The target is the toxin-antitoxin biofilm protein TabA from Botrimarina, possibly a single domain of it: MILTTLDDLARYACLGPNFAKAIEWARGADWAALTPGKHPIDGERLFLICETMTPRPLGPETVWEAHDRYADIQCLLEGAERMGWTPRTDDLPVRTPYDAATDKVFYDPEKIRGEWFDFRPGQVMFFFPEDAHAPCVAPESPAPVKRAVFKVRLD

The starting design is an 88-residue minibinder: QTAEEVTAAYRRAQELIFQDPDATPDEMVEAALEFRRRHRALNPPPPEGLTAEELLKEFKEAFGTAWEQAPEPPELDRLLLEALRRRQ

Predicted complex (target, then binder):
């Protein structure tokens, strides 16, 4: 897991060609003009999901997930959210088995403590296959967020 | 087509799919398809002719974390897939 900012992304371009492309795209982005939905950048190798929504409080519907084929570059653009993280180990309690069609596995949130971060506008988190994460959890005062997630294919 | 119109269609779909207890699956799908139409008019279009299963996958990607946090995600998938299949 990496916690950084939009302004500091360039130092992570060395992670690979698809990461370098995502970071260059982010440098040129007009974030205010970005509309919700899926934005292909390089076919299946790289795309962006822009989402506006109101996070839900920590609870039984909290989603803990991980990915096998893609890394996440999660950018918070507006609002505030809490982000959970824990190392992905074989001991994590699987709720929904890995599905290759979605590239997601889901874990039982009631059995994960995790580390929790106050995610603020301009901050960026990278999640790799060794990271389990709980995105988009409401802070004490829930409000709409605008968030962008690059899906970066690892192969 | 404007960014404001695309964003408004996205919010309308979210209201029906995730927030309105009285919305029918047909209303949810109609709003999601309207968002898709407007999104495609503003952004470079993907290929046409998607199956109901492919459309559902596209919506789940576009609505992202809100879909994953829905109270009964497998049931939501089933209801919307059936509504999409009826349109084909």
């Amino acid at each position: 897991m990496i916690l950084t900012t939009l302004d500091d992304l360039a130092r992570y371009a060395c992670l690979g060609p698809n990461f370098a492309k995502a970071i260059e795209w982010a440098r040129g982005a007009d974030w205010a003009a970005l509309t919700p939905g899926k934005h292909p950048i390089d076919g299946e190798r790289l795309f962006l999901i822009c989402e506006t929504m109101t996070p839900r409080p920590l609870g039984p519907e909290t989603v803990w997930e991980a990915h096998d084929r893609y890394a996440d570059i999660q950018c918070l653009l507006e609002g505030a959210e809490r982000m959970g993280w824990t190392p992905r180990t074989d001991d994590l309690p699987v709720r929904t088995p890995y599905d290759a069609a979605t590239d997601k596995v889901f874990y039982d949130p009631e059995k994960i403590r995790g580390e929790w971060f106050d995610f603020r506008p301009g901050q960026v988190m990278f999640f790799f296959p060794e990271d389990a994460h709980a995105p988009c959890v409401a802070p004490e005062s829930p409000a709409p967020v605008k968030r962008a997630v690059f899906k970066v294919r690892l192969d | 087509q404007t960014a404001e119109e695309v964003t408004a269609a996205y919010r309308r779909a979210q209201e029906l799919i995730f927030q309105d207890p009285d919305a029918t699956p047909d209303e949810m799908v109609e709003a999601a398809l309207e968002f898709r139409r407007r999104h495609r008019a503003l952004n470079p279009p993907p290929p046409e002719g998607l199956t109901a299963e492919e459309l559902l996958k596209e919506f789940k990607e576009a609505f992202g974390t809100a879909w994953e946090q829905a109270p009964e995600p497998p049931e939501l998938d089933r209801l919307l897939l059936e509504a999409l299949r009826r349109r084909q």

The site includes the target's Thr35–His39, running from loop into strand, the strand Ile49–Met53, and loops bearing Val63, Lys104 and Phe106. All structures and outcomes here come from computation, not experiment.

Trial 1. The binder's His39, in helix 2, packs on target Gly37 and hydrogen-bonds to the Lys38 backbone. True or false: compared with the starting design, His39Phe changes binding very little.

Result: False; predicted binding deteriorates sharply. Phe39 finds no steady contact, and binder Thr7 and Gln14 lose theirs. Removing the hydrogen bond may loosen the fit in this background.

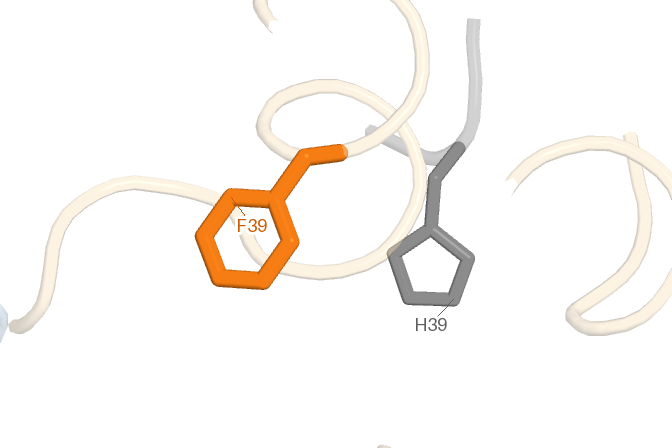
His39Phe, with the old binder laid onto the new pose and no target residue near enough to draw; close-ups show old side chains gray, new ones orange and target residues blue. Each close-up shows one of several predicted models, with close polar atoms joined by dashes; the discussion ignores those that don't recur across predictions.

Trial 2. Binder Ile17 has no steady contact, Phe35 packs on target Pro36, and His39 meets target Gly37 and Lys38. Identify the impact of Ile17Leu, Phe35Trp and His39Phe together.

Result: Predicted binding strength increases, making this the running best. Trp35 hydrogen-bonds to the Pro36 backbone, Phe39 covers target Thr35–His39 apart from Lys38, and Leu17 stays clear. Tryptophan's ring NH may supply an anchor that lets Phe39 settle, though its contribution is not isolated.

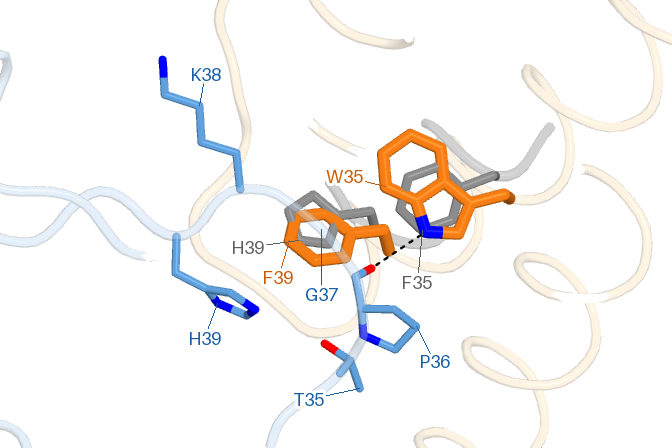
His39Phe and Phe35Trp beside target Thr35–His39.

Trial 3. In binder helix 1, Val6 packs on target Thr35, Tyr10 lies against Pro36, Glu51 and Thr52, and Gln14 hydrogen-bonds to the Thr52 backbone. Does binding get better or worse with Val6Gln, Tyr10Ser and Gln14Ala?

Result: Much worse, most likely. The model cannot place the binder reliably. Losing both a broad ring and a hydrogen bond could explain this.

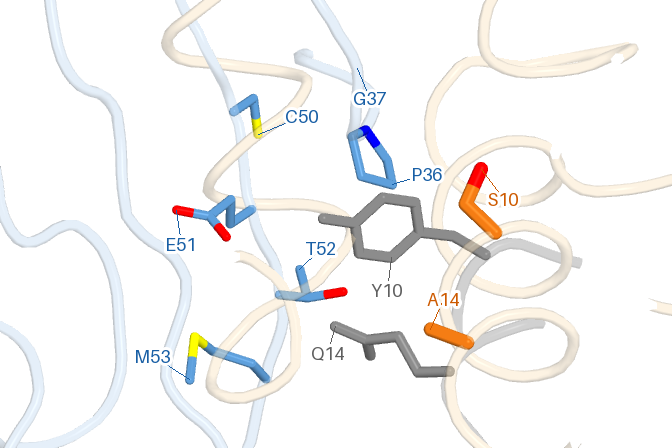
Tyr10Ser and Gln14Ala laid onto the earlier pose, near target Pro36, Glu51 and Thr52.

Trial 4. Binder Tyr10 spans target Pro36, Glu51 and Thr52, while Gln14 holds the Thr52 backbone. Should we worry about Tyr10Ala with Gln14Lys?

Result: Yes, binding is predicted to worsen greatly, with no trustworthy pose. Alanine probably leaves a gap, and lysine is a poor substitute for a neutral amide.

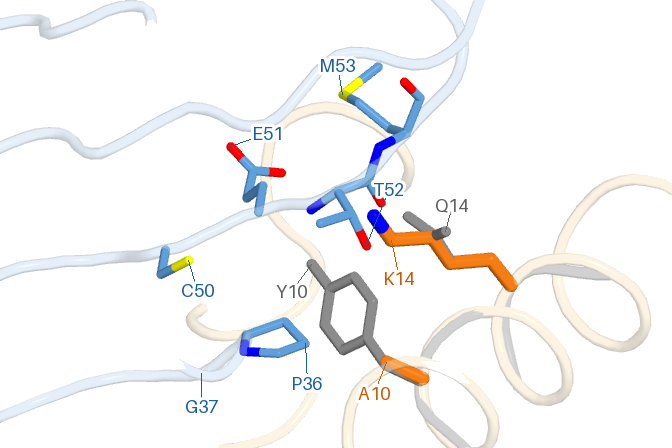
Tyr10Ala and Gln14Lys laid onto the earlier pose, near target Pro36, Glu51 and Thr52.

Trial 5. Binder Val6 rests on target Thr35, and Gln14 bonds to Thr52. True or false: Val6Tyr with Gln14Leu changes binding very little.

Result: False; predicted binding deteriorates steeply, and the placement is uncertain even with Tyr10 intact. Tyrosine may crowd Thr35, and leucine's side chain cannot hydrogen-bond; either could be responsible.

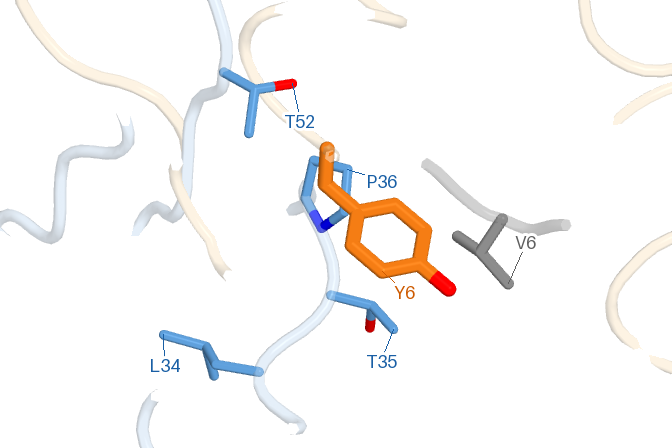
Val6Tyr laid onto the earlier pose, near target Thr35 and Pro36.

Trial 6. In binder helix 3, Thr65 hydrogen-bonds to target Glu51 and Arg147 and packs on Met53; Gln69 touches Arg56 and bonds to the Cys136 backbone. Identify the impact of Thr65Ser with Gln69Phe.

Result: Predicted binding strength decreases. Ser65 keeps only the Glu51 bonds, while Phe69 packs on Met53, Arg56, Val63 and Cys136. The added packing apparently cannot repay the lost hydrogen bonds and threonine's methyl.

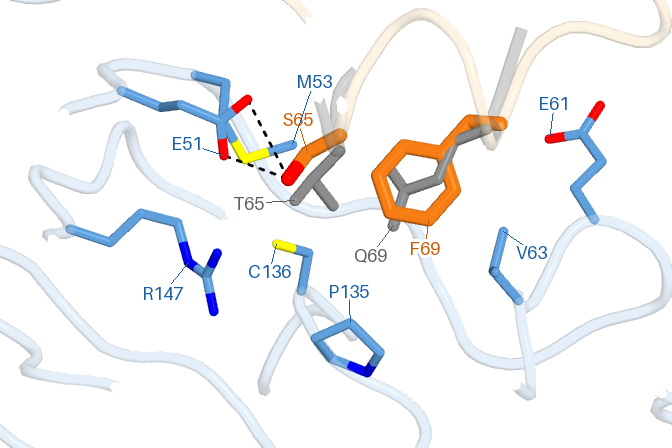
Gln69Phe and Thr65Ser among target Glu51, Met53, Val63, Cys136 and Arg147.

Trial 7. Binder Arg11, in helix 1, grazes target Thr52, and Pro71, in a loop, has no steady contact. Does binding get better or worse with Arg11Gln and Pro71Arg?

Result: Better, most likely, and both mutations join the running best. Gln11 makes no steady contact, while Arg71 forms a salt bridge with target Glu61. That charge pair is a plausible cause, though neither mutation is tested alone.

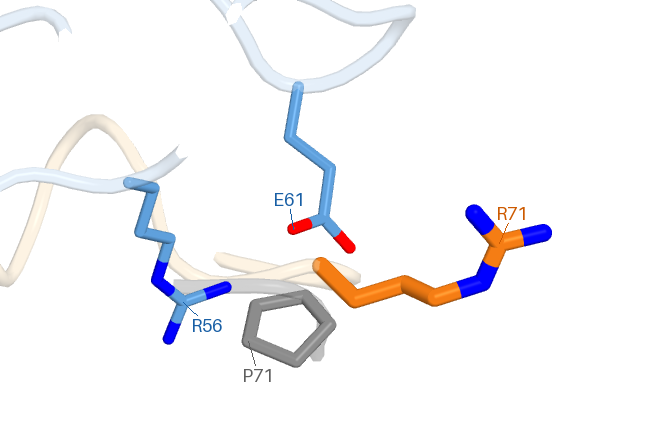
Pro71Arg near target Arg56 and Glu61.

Trial 8. The binder's own Glu61, in helix 3, forms a salt bridge with target Lys38, and Ala62 brushes Gly37 and Ile49–Glu51. Are Glu61His and Ala62Leu cause for concern?

Result: Yes, binding is predicted to worsen substantially. His61 packs on Ile49 and Leu62 on Gly37, but the salt bridge disappears, along with the Gln14–Thr52 and Thr65–Arg147 hydrogen bonds. Leucine may wedge a close interface apart.

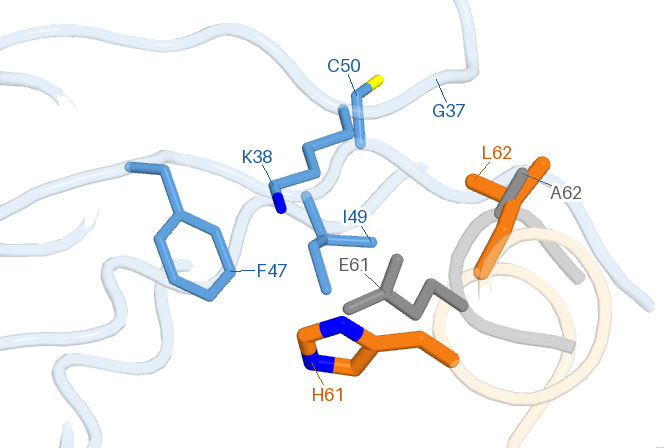
Ala62Leu and Glu61His near target Gly37, Lys38 and Ile49.

Trial 9. Binder Tyr10 covers target Pro36, Glu51 and Thr52, Ala66 skims Glu51 and Met53, and Arg71 pairs with target Glu61. True or false: Tyr10Arg, Ala66Leu and Arg71His together change binding very little.

Result: False; predicted binding deteriorates severely, and the binder adopts another pose. Arg10 meets target Met1, Trp85, Glu115 and Phe117, Leu66 touches Ile2, and His71 has no steady partner. Losing the ring or adding bulk at 66 may spoil the original fit.

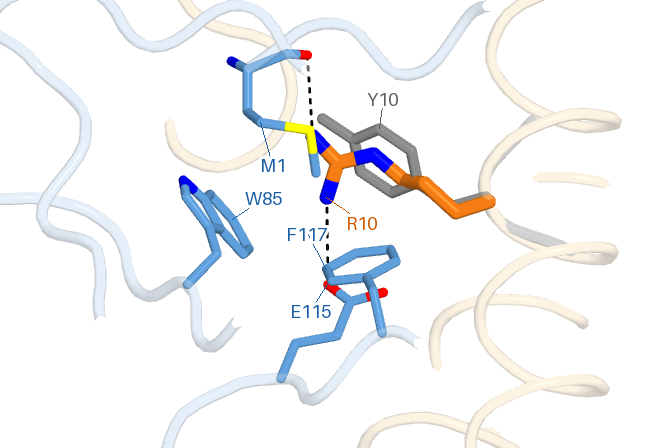
Tyr10Arg near target Met1, Trp85, Glu115 and Phe117, with the old binder laid onto the new pose.

Trial 10. Binder Pro73 sits in a loop without steady target contact. Identify the impact of Pro73Ile.

Result: Predicted binding strength decreases. Ile73 also stays clear, so contacts do not explain the loss. Proline's rigidity may help shape the loop.

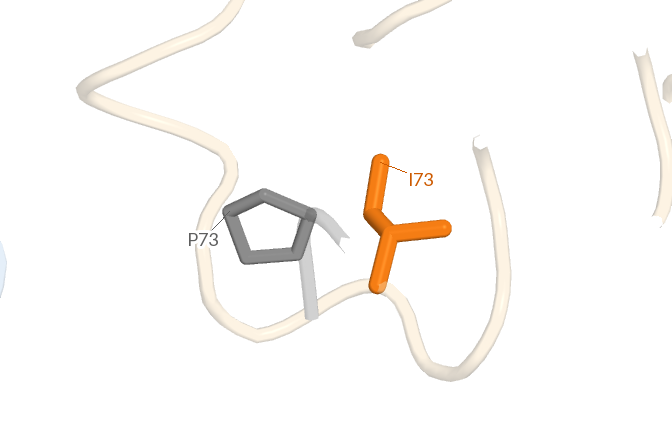
Pro73Ile, with the old binder laid onto the new pose and no target residue near enough to draw.

Trial 11. Binder Phe39 packs on target Thr35, Pro36, Gly37 and His39. Does binding get better or worse with Phe39His?

Result: Worse, most likely, although the histidine hydrogen-bonds to Thr35 and the Pro36 and Lys38 backbones. Polar groups must shed water to bind, so nonpolar packing may pay better here. The preference reverses that of trial 1, perhaps because Trp35 is now present.

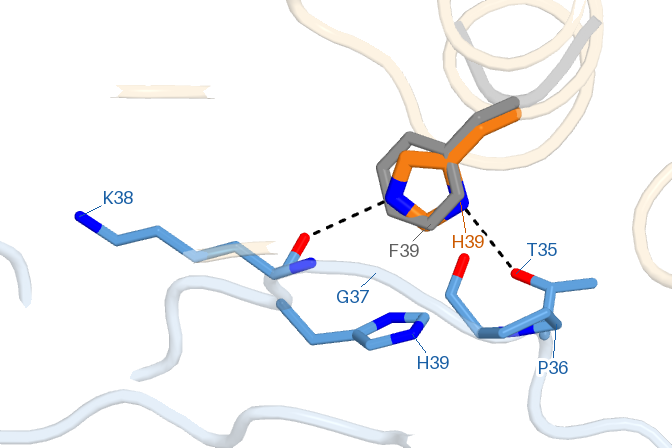
Phe39His beside target Thr35–His39.

Trial 12. Binder Tyr10 packs on target Pro36, Glu51 and Thr52, Phe18 grazes Arg56, and Phe39 covers the stretch around Gly37. Should we worry about Tyr10Phe, Phe18Tyr and Phe39His together?

Result: Yes, binding is predicted to worsen greatly. His39 bonds as in trial 11, Phe10 retains only Pro36, Tyr18 has no steady contact, and binder Thr65 loses Arg147. The steeper drop suggests that Tyr10's hydroxyl matters, though Phe18Tyr could contribute.

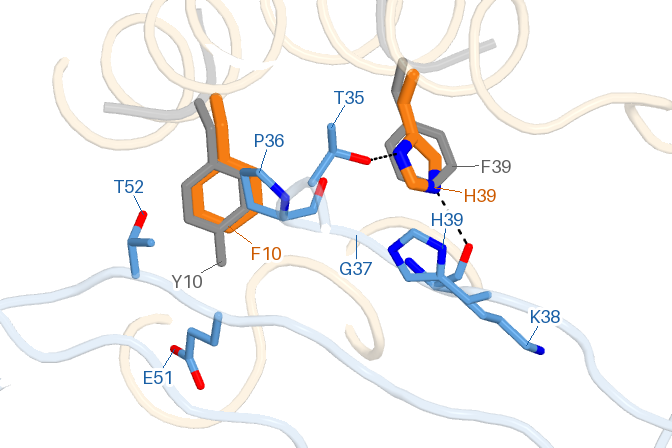
Phe39His and Tyr10Phe near target Thr35–His39, Glu51 and Thr52.

Trial 13. Binder Phe18 only brushes target Arg56, as Leu42 in helix 2 does Thr35. True or false: Phe18Met with Leu42Ile changes binding very little.

Result: True, by prediction, and the running best stands. Met18 has no steady contact and Ile42 still skims Thr35, so these peripheral positions seem tolerant of hydrophobic swaps.

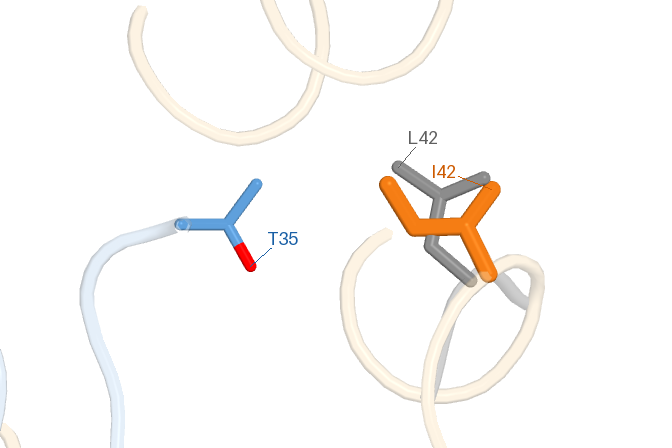
Leu42Ile beside target Thr35.

Trial 14. Binder Glu68, in helix 3, packs on target Val63, Lys104 and Phe106 and forms a salt bridge with Lys104, close to the like-charged Glu65. Identify the impact of Glu68Asp.

Result: Predicted binding strength increases, giving a new running best. Asp68 keeps the salt bridge and the Val63 and Phe106 packing, and remains near Glu65. The shorter side chain may sacrifice less flexibility on binding, but the contacts offer no clear explanation.

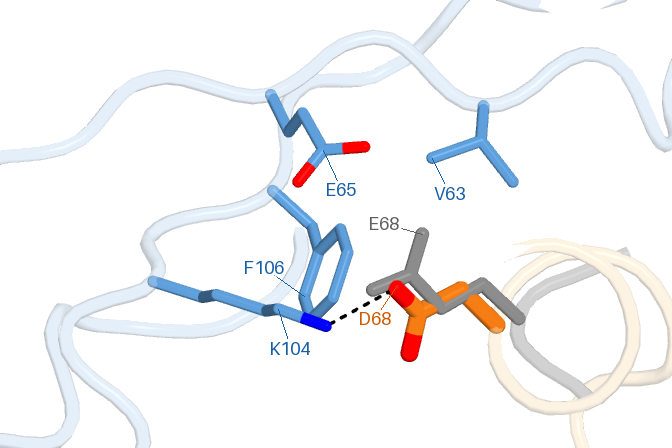
Glu68Asp among target Val63, Glu65, Lys104 and Phe106.

Trial 15. Binder Gln11 now lightly touches target Thr52. Does binding get better or worse with Gln11Asn?

Result: Most likely neither, so Gln11 stays. Asn11 hydrogen-bonds to Thr52, but a bond at the rim may merely replace one to water.

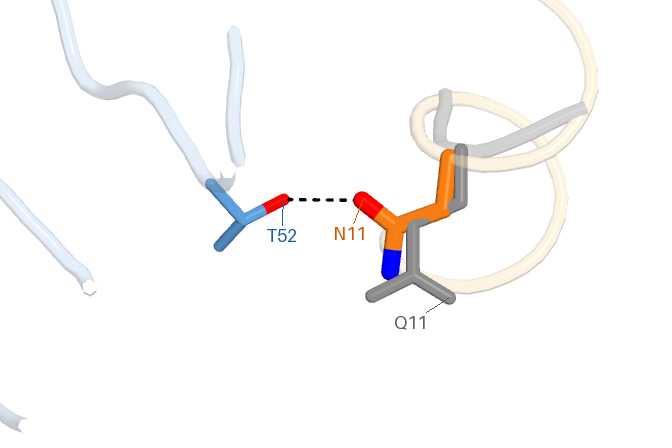
Gln11Asn beside target Thr52.

The overall best comes from trial 14 and carries Arg11Gln, Ile17Leu, Phe35Trp, His39Phe, Glu68Asp and Pro71Arg. It has a confidently modelled interface and is predicted to bind far better than the start: QTAEEVTAAYQRAQELLFQDPDATPDEMVEAALEWRRRFRALNPPPPEGLTAEELLKEFKEAFGTAWDQAREPPELDRLLLEALRRRQ

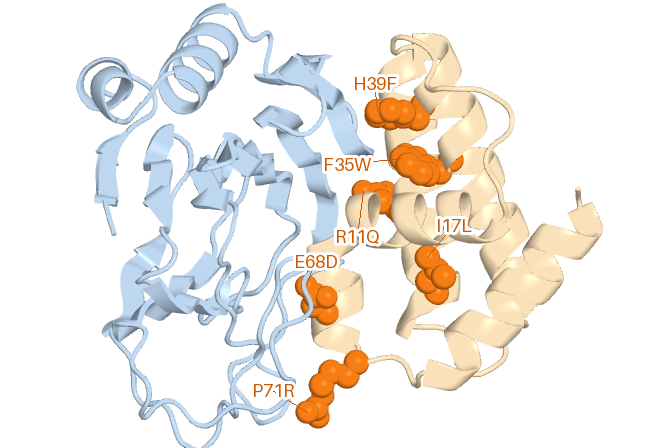
The final complex, with the target pale blue, the binder pale orange and side chains that differ from the start as orange spheres.

The predictions favor aromatic cover for the target's Thr35–Gly37, from binder Tyr10, Trp35 and Phe39, with Phe39 preferred only in designs carrying Trp35. They favor keeping compact Val6 against target Thr35, and hydrogen-bonding side chains elsewhere: Gln14 for the Thr52 backbone, Thr65 for Glu51 and Arg147, and Gln69 for the Cys136 backbone. The target's lysines suit acids, with binder Glu61 at Lys38 and the short Asp68 at Lys104. Arg71 is less certain, since the final model shows it near the like-charged target Arg95, without its earlier salt bridge.

The predictions argue against replacing Pro73 with isoleucine and, on the evidence of combined mutations, against disturbing Tyr10 or Gln14, enlarging Ala62 or Ala66, or trading helix 3's polar contacts for hydrophobic bulk.